# Fitting a minibinder to a HIT family protein

The surface covered by our binder ran from a strand and its neighboring loops across to a helix, mixing hydrophobic side chains with charged ones and exposed backbone. It belonged to a HIT family protein from Erysipelothrix sp.

The target sequence: MCIFCKIINKELDSETVYEDKDVIAIMDLNPLTKGHTLVIPKVHYKNILDTPPEVLKKVMVVAQKLAIQYMDTLKMEGFNLVVNNNSVAQQAVDHLHVHIIPRYNKDEINYLSKAK

Our 79-residue starting binder: DKEKKKAVRKAARKFLGDDDIDDDRFDIKLMKVKLPSREHPDAPYQTANVKVKDTDITLLAFVLTDKKGKIIDVNVREF

A model of the two together, with the target as the first chain:
């Protein structure tokens, strides 16, 4: 049982932003920026490769609605939505999760480096 | 917290454009979370799931409370 399944089953605590019957949104414990959030389907799928499209739609709608509200509440100036798929792309937990990474002027996050 | 829920109901009525919705029509669940606030670094947001009974209406409220427990802001959107 992965750590997200344990959180969903209330076997582990989390800072929960939003929860419904299909989706939970929790704070990342090691945030890249203030407000870094994970949006997670309650049913266990590894990543987008094995996730039914209907589940992906529900997850992405929650991510969108949270990001819209974060513009007003967190006063973030931008954001990244990230899904890491497989270990080569730095997926550390084998349960689909969408990162919402709030961005702030001068946050100095170098999300993509430019090769020269 | 009774005061947070009262503030959430007031903000929900304003958002829905209906000041006459009775208190008992709201099903409010305060979530366990502290979200950062740039305007008030010592006053985190807490969220609340809001359902209007006998409808399909679901809202998400963000409640900003200072160190003394005073509610500074409530942001509500349809969810």

Every structure and every effect on binding here was computed, and none was measured. Each round mutated the working design, the best binder so far, and was judged against it.

## 1. N49V/F79N

Binder N49 lay against target Y18 and hydrogen-bonded to the E19 backbone. F79, the binder's last residue, nestled among target Y18, V62, K65 and L66.

In simulations of the complex, N49V/F79N was predicted to bind far less favorably. No reliable pose emerged. Valine cannot make a side-chain hydrogen bond, and asparagine offers little hydrophobic surface, so either could have been responsible.

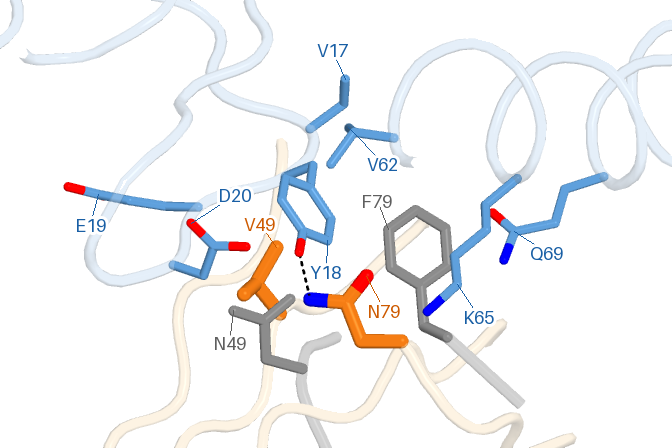
F79N and N49V near target Y18, E19, V62 and K65, with old side chains gray, new ones orange and target residues blue. The close-ups each come from a single predicted structure, whose polar contacts are dashed; the text follows the consensus of the predictions, so the two can differ.

## 2. E39Q/F62M

Binder E39 only grazed target K75, while F62 rested on the target helix at Q69, Y70 and T73.

Carrying E39Q/F62M, the binder was predicted to bind far worse, and its placement became uncertain. Flexible methionine may have been a poor substitute for a flat ring, though a charge was removed too.

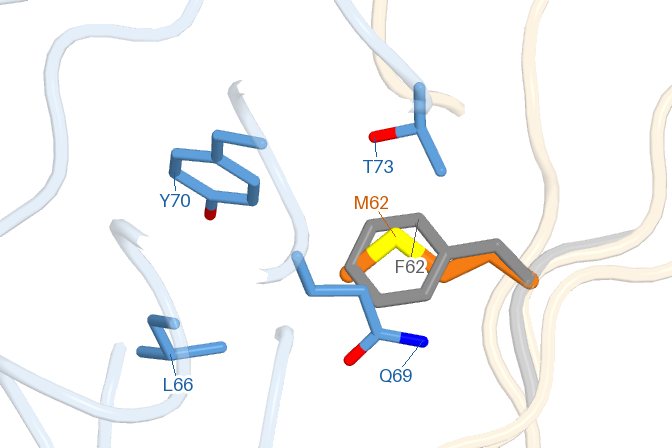
F62M beside target L66, Q69, Y70 and T73.

## 3. E78P/F79S

Binder E78 brushed target K65, and its neighbor F79 occupied the hydrophobic patch around target V62 and L66.

Owing to E78P/F79S, the modelled complex weakened sharply, with no dependable pose. Serine probably left the patch uncovered, and proline could have distorted the end of the binder's strand.

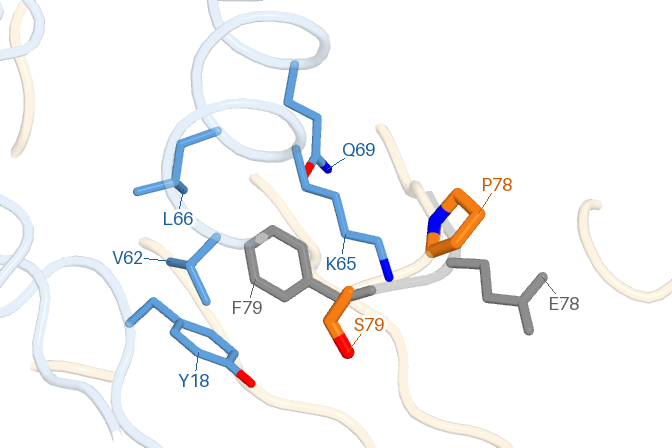
F79S and E78P, overlaid on the earlier pose, near target Y18, V62, K65 and L66.

## 4. P36Y/T47L

Binder P36 sat against target K34 and G35. Binder T47 touched target V17 and hydrogen-bonded to its backbone.

In simulations, P36Y/T47L was expected to bind much less favorably and had no convincing placement. Leucine lacked threonine's hydroxyl, while tyrosine may have crowded or loosened the binder's loop.

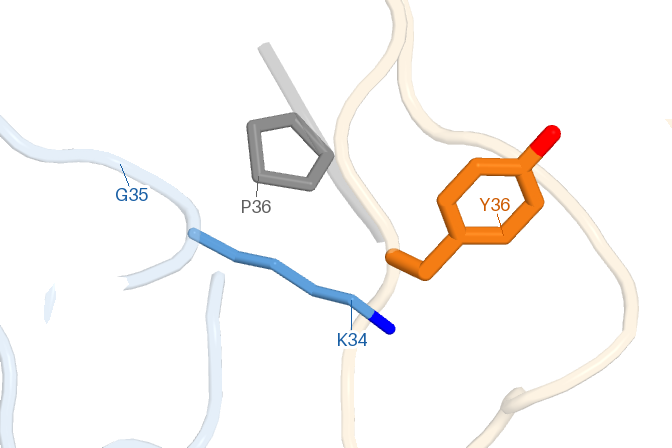
P36Y beside target K34 and G35.

## 5. V33R/F79L

Binder V33 lay on target E15, T16, V17 and M27, while F79 bridged target Y18 and the helix.

Carrying V33R/F79L, the binder was expected to bind far worse. The pose was unresolved. Arginine may have been too bulky for its spot, or leucine too small to replace the ring.

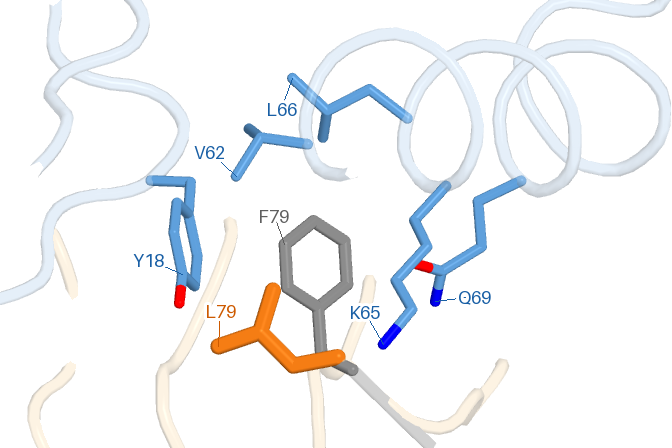
F79L, overlaid on the earlier pose, among target Y18, V62, K65 and L66.

## 6. F62Q/F79V

This round replaced two binder phenylalanines, F62 against target Q69, Y70 and T73, and F79 farther along the same helix.

Owing to F62Q/F79V, the predicted complex weakened greatly and could not be placed with confidence. Losing both rings plausibly stripped away too much hydrophobic contact.

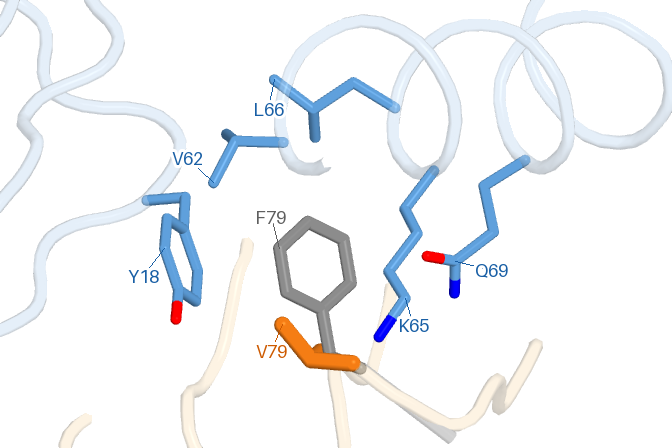
F79V, overlaid on the earlier pose, among target Y18, V62, K65 and L66.

## 7. R38N/N75S

Binder R38 formed a salt bridge with target E77, hydrogen-bonded to the K75 backbone and leaned on Y104. Binder N75 hydrogen-bonded to target Q69 and touched T73.

In simulations, R38N/N75S was predicted to bind about as favorably as the working design, which we retained. N38 stayed against target Y104 and hydrogen-bonded to target K34, while S75 scarcely reached the helix. The lost bonds were apparently dispensable or compensated.

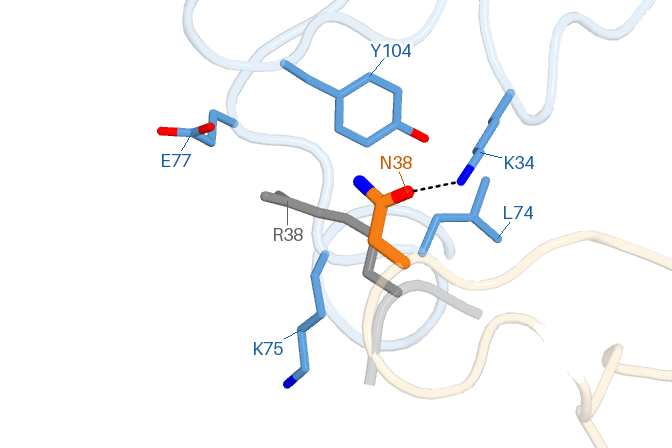
R38N near target K34, K75, E77 and Y104.

## 8. A61L/F79Y

Binder A61 had no lasting contact with the target, whereas F79 pressed into the patch at target Y18, V62 and L66.

Carrying A61L/F79Y, the binder was predicted to bind much worse, without a trustworthy pose. The added hydroxyl may have suited that patch poorly, or leucine may have disturbed the binder's own fold.

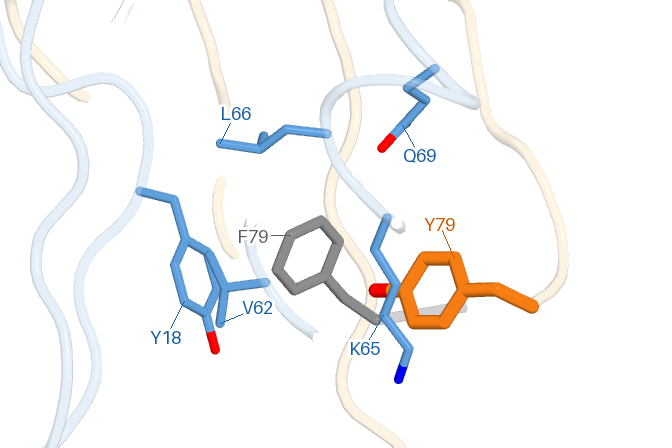
F79Y, overlaid on the earlier pose, among target Y18, V62, K65 and L66.

## 9. K32R/V33G

Binder K32 made a salt bridge with target D13 and a backbone hydrogen bond with T16. Binder V33 covered target V17 and M27.

With K32R/V33G, the modelled complex held about as before, and the working design stayed. R32 preserved the salt bridge, and G33 now supplied a backbone bond to target T16. Binder M31 and P36 gained contact with target V17 and L74, respectively, perhaps offsetting the missing valine.

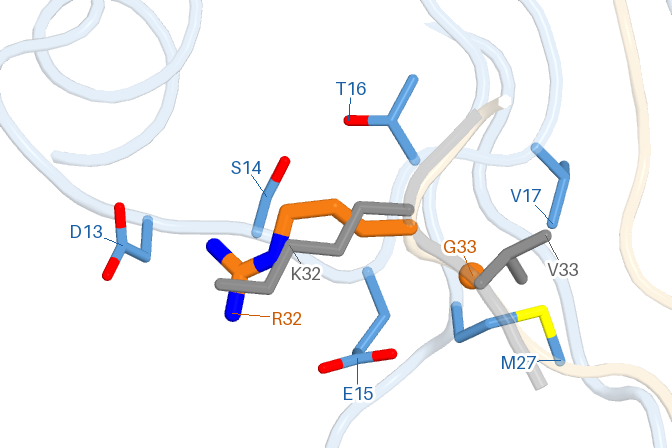
V33G and K32R along target D13, E15, T16, V17 and M27.

## 10. K32R/L60W

Binder K32 paired with target D13. Binder L60 fitted against target Y18 and Q69, its backbone hydrogen-bonding to the latter.

In simulations, the computed binding of K32R/L60W was far less favorable, and no pose was credible. Since K32R had been tolerated alongside V33G, the bulky tryptophan was the likelier cause.

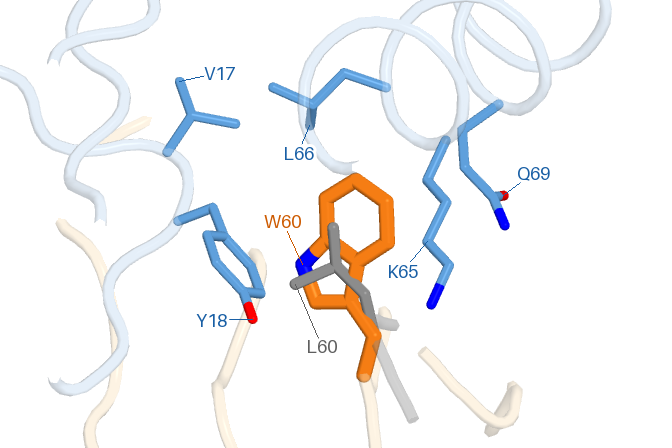
L60W near target V17, Y18, L66 and Q69.

## 11. M31V/L60S

Binder M31 rested on target T16, and L60 on target Y18 and Q69.

Carrying M31V/L60S, the binder was expected to bind far worse, with its position in doubt. With round 10, this suggested that position 60 needed a medium-sized hydrophobic residue, although branched valine might also have strained the loop.

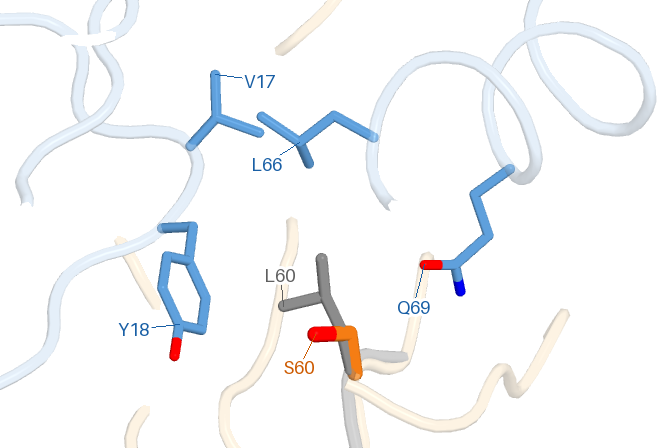
L60S, overlaid on the earlier pose, near target Y18, L66 and Q69.

## 12. M31N/N49Q

Both residues flanked the target strand, binder M31 at target T16 and binder N49 at target Y18 and the E19 backbone.

Owing to M31N/N49Q, the predicted complex strengthened, and this became the working design. N31 hydrogen-bonded to the target V17 backbone, and Q49 kept both of its predecessor's interactions. Binder K29 gained a salt bridge with target E19, while L60 lost touch with target Y18. The added polar pairing plausibly helped, though neither mutation was tried alone.

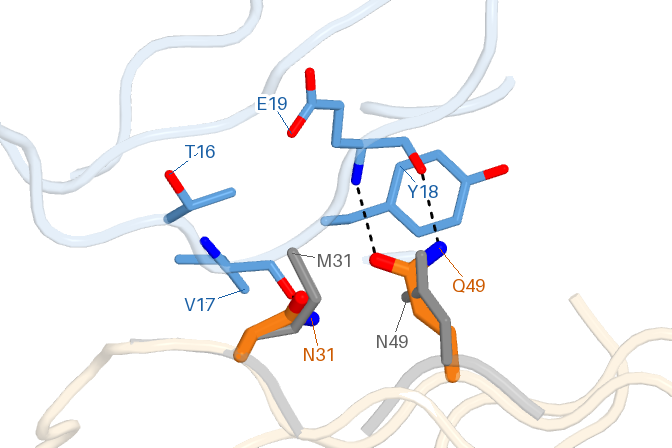
M31N and N49Q along target T16, V17, Y18 and E19.

## 13. K34E/N75L

The backbone of binder K34 hydrogen-bonded to target E15, and binder N75 to target Q69 through its side chain.

In simulations, K34E/N75L was predicted to bind much less favorably. E34 made no lasting contact, L75 only skimmed target T73, and binder L60 lost its bond to target Q69. Glutamate may have been repelled by the acidic target loop, and leucine may have been ill suited to its polar surroundings.

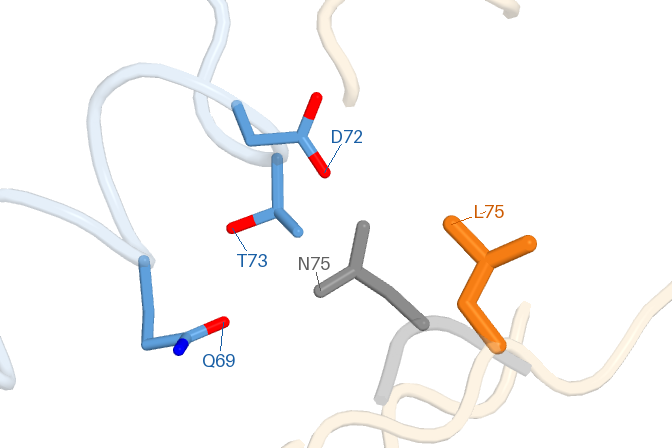
N75L beside target Q69, D72 and T73.

## 14. Q49M/N75L

Two binder amides were replaced: Q49, bonded to the target E19 backbone, and N75, bonded to target Q69.

Carrying Q49M/N75L, the binder was predicted to bind far worse and found no reliable placement. Both replacements were hydrophobic, which probably left those polar partners unsatisfied.

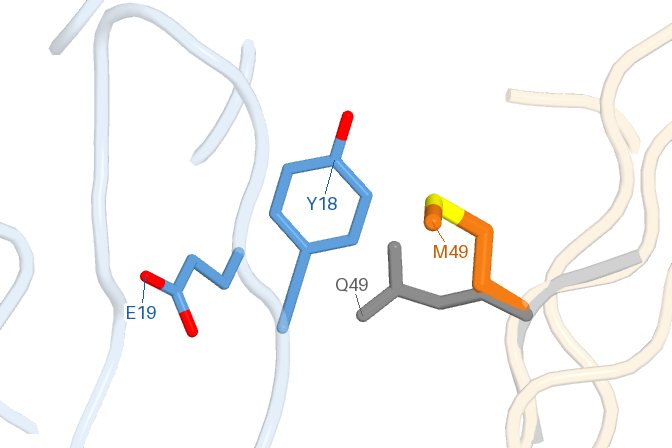
Q49M, overlaid on the earlier pose, beside target Y18 and E19.

## 15. K32R/T47L

Binder K32 engaged target D13 and T16, while T47 hydrogen-bonded to the target V17 backbone.

Owing to K32R/T47L, the modelled complex weakened greatly. The binder shifted, and R32 paired with target E15 instead. L47 still touched target V17, but the hydrogen bonds to it from binder positions 47 and 31 were gone. Binder K29 also approached the like-charged target K10. Together with round 4, this suggested that the threonine helped hold the binder in register.

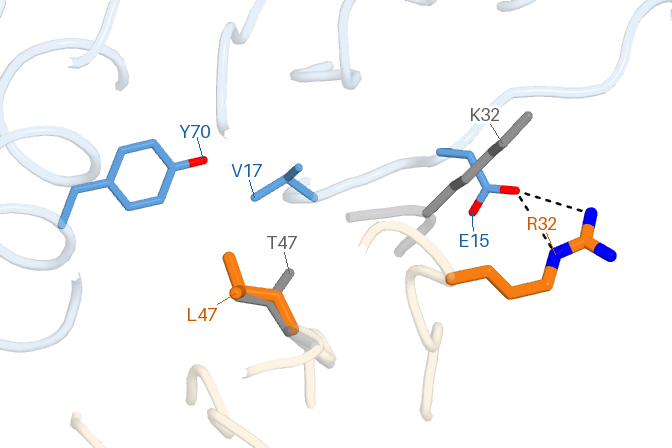
K32R and T47L near target E15, V17 and Y70, with the old binder overlaid on the new pose.

## 16. D19L/N75H

Binder D19 had no steady contact with the target. Binder N75 met target Q69 and T73.

In simulations, D19L/N75H was predicted to bind more favorably, and it became the working design. H75 lay against target Q69, D72 and T73 and hydrogen-bonded to D72, while L19 made no steady contact. Histidine's polar ring was the likelier contributor, though an indirect effect of leucine remained possible.

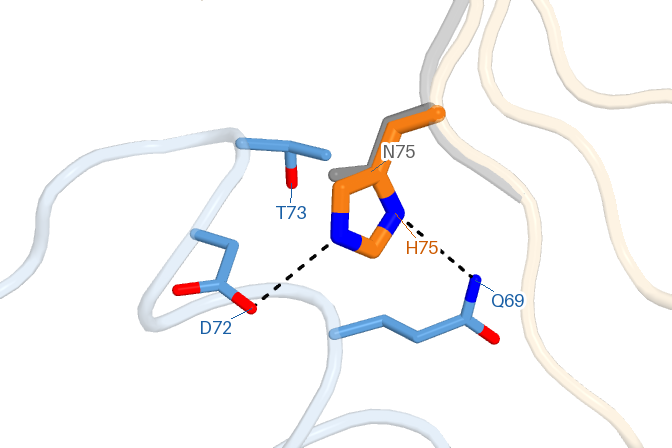
N75H beside target Q69, D72 and T73.

## What the predictions favored

The best design overall carried D19L/M31N/N49Q/N75H and had a confidently predicted interface.

Its sequence: DKEKKKAVRKAARKFLGDLDIDDDRFDIKLNKVKLPSREHPDAPYQTAQVKVKDTDITLLAFVLTDKKGKIIDVHVREF

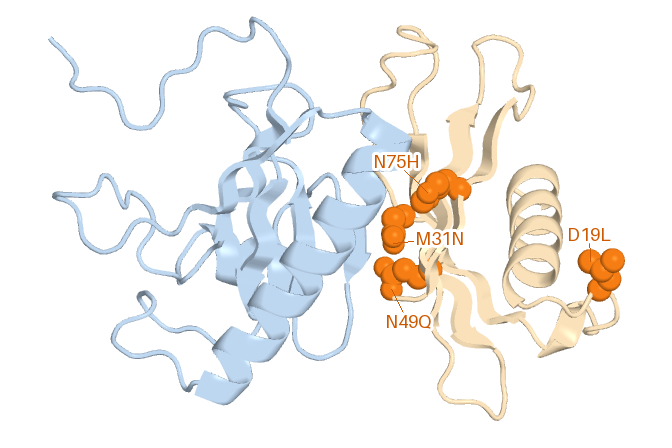
The final complex, with the target pale blue, the binder pale orange and side chains differing from the start as orange spheres.

Because mutations came in pairs, these preferences were inferences. Against the target helix and Y18, the predictions favored phenylalanine at binder positions 62 and 79 and leucine at 60. Every variant replacing one of them fared far worse.

Along the target strand, they favored hydrogen bonds to exposed backbone from binder N31, T47 and Q49, with positive charges at 29 and 32 facing target E19 and D13. Near target Q69 and D72, they favored a polar residue at binder position 75, with histidine in the best design. Binder R38 and V33 appeared more negotiable, accepting asparagine and glycine in their respective pairs.

The changes to avoid, by these predictions, were hydrophobic replacements at binder positions 47, 49 and 75, a much larger or smaller residue at 60, and possibly a negative charge at 34.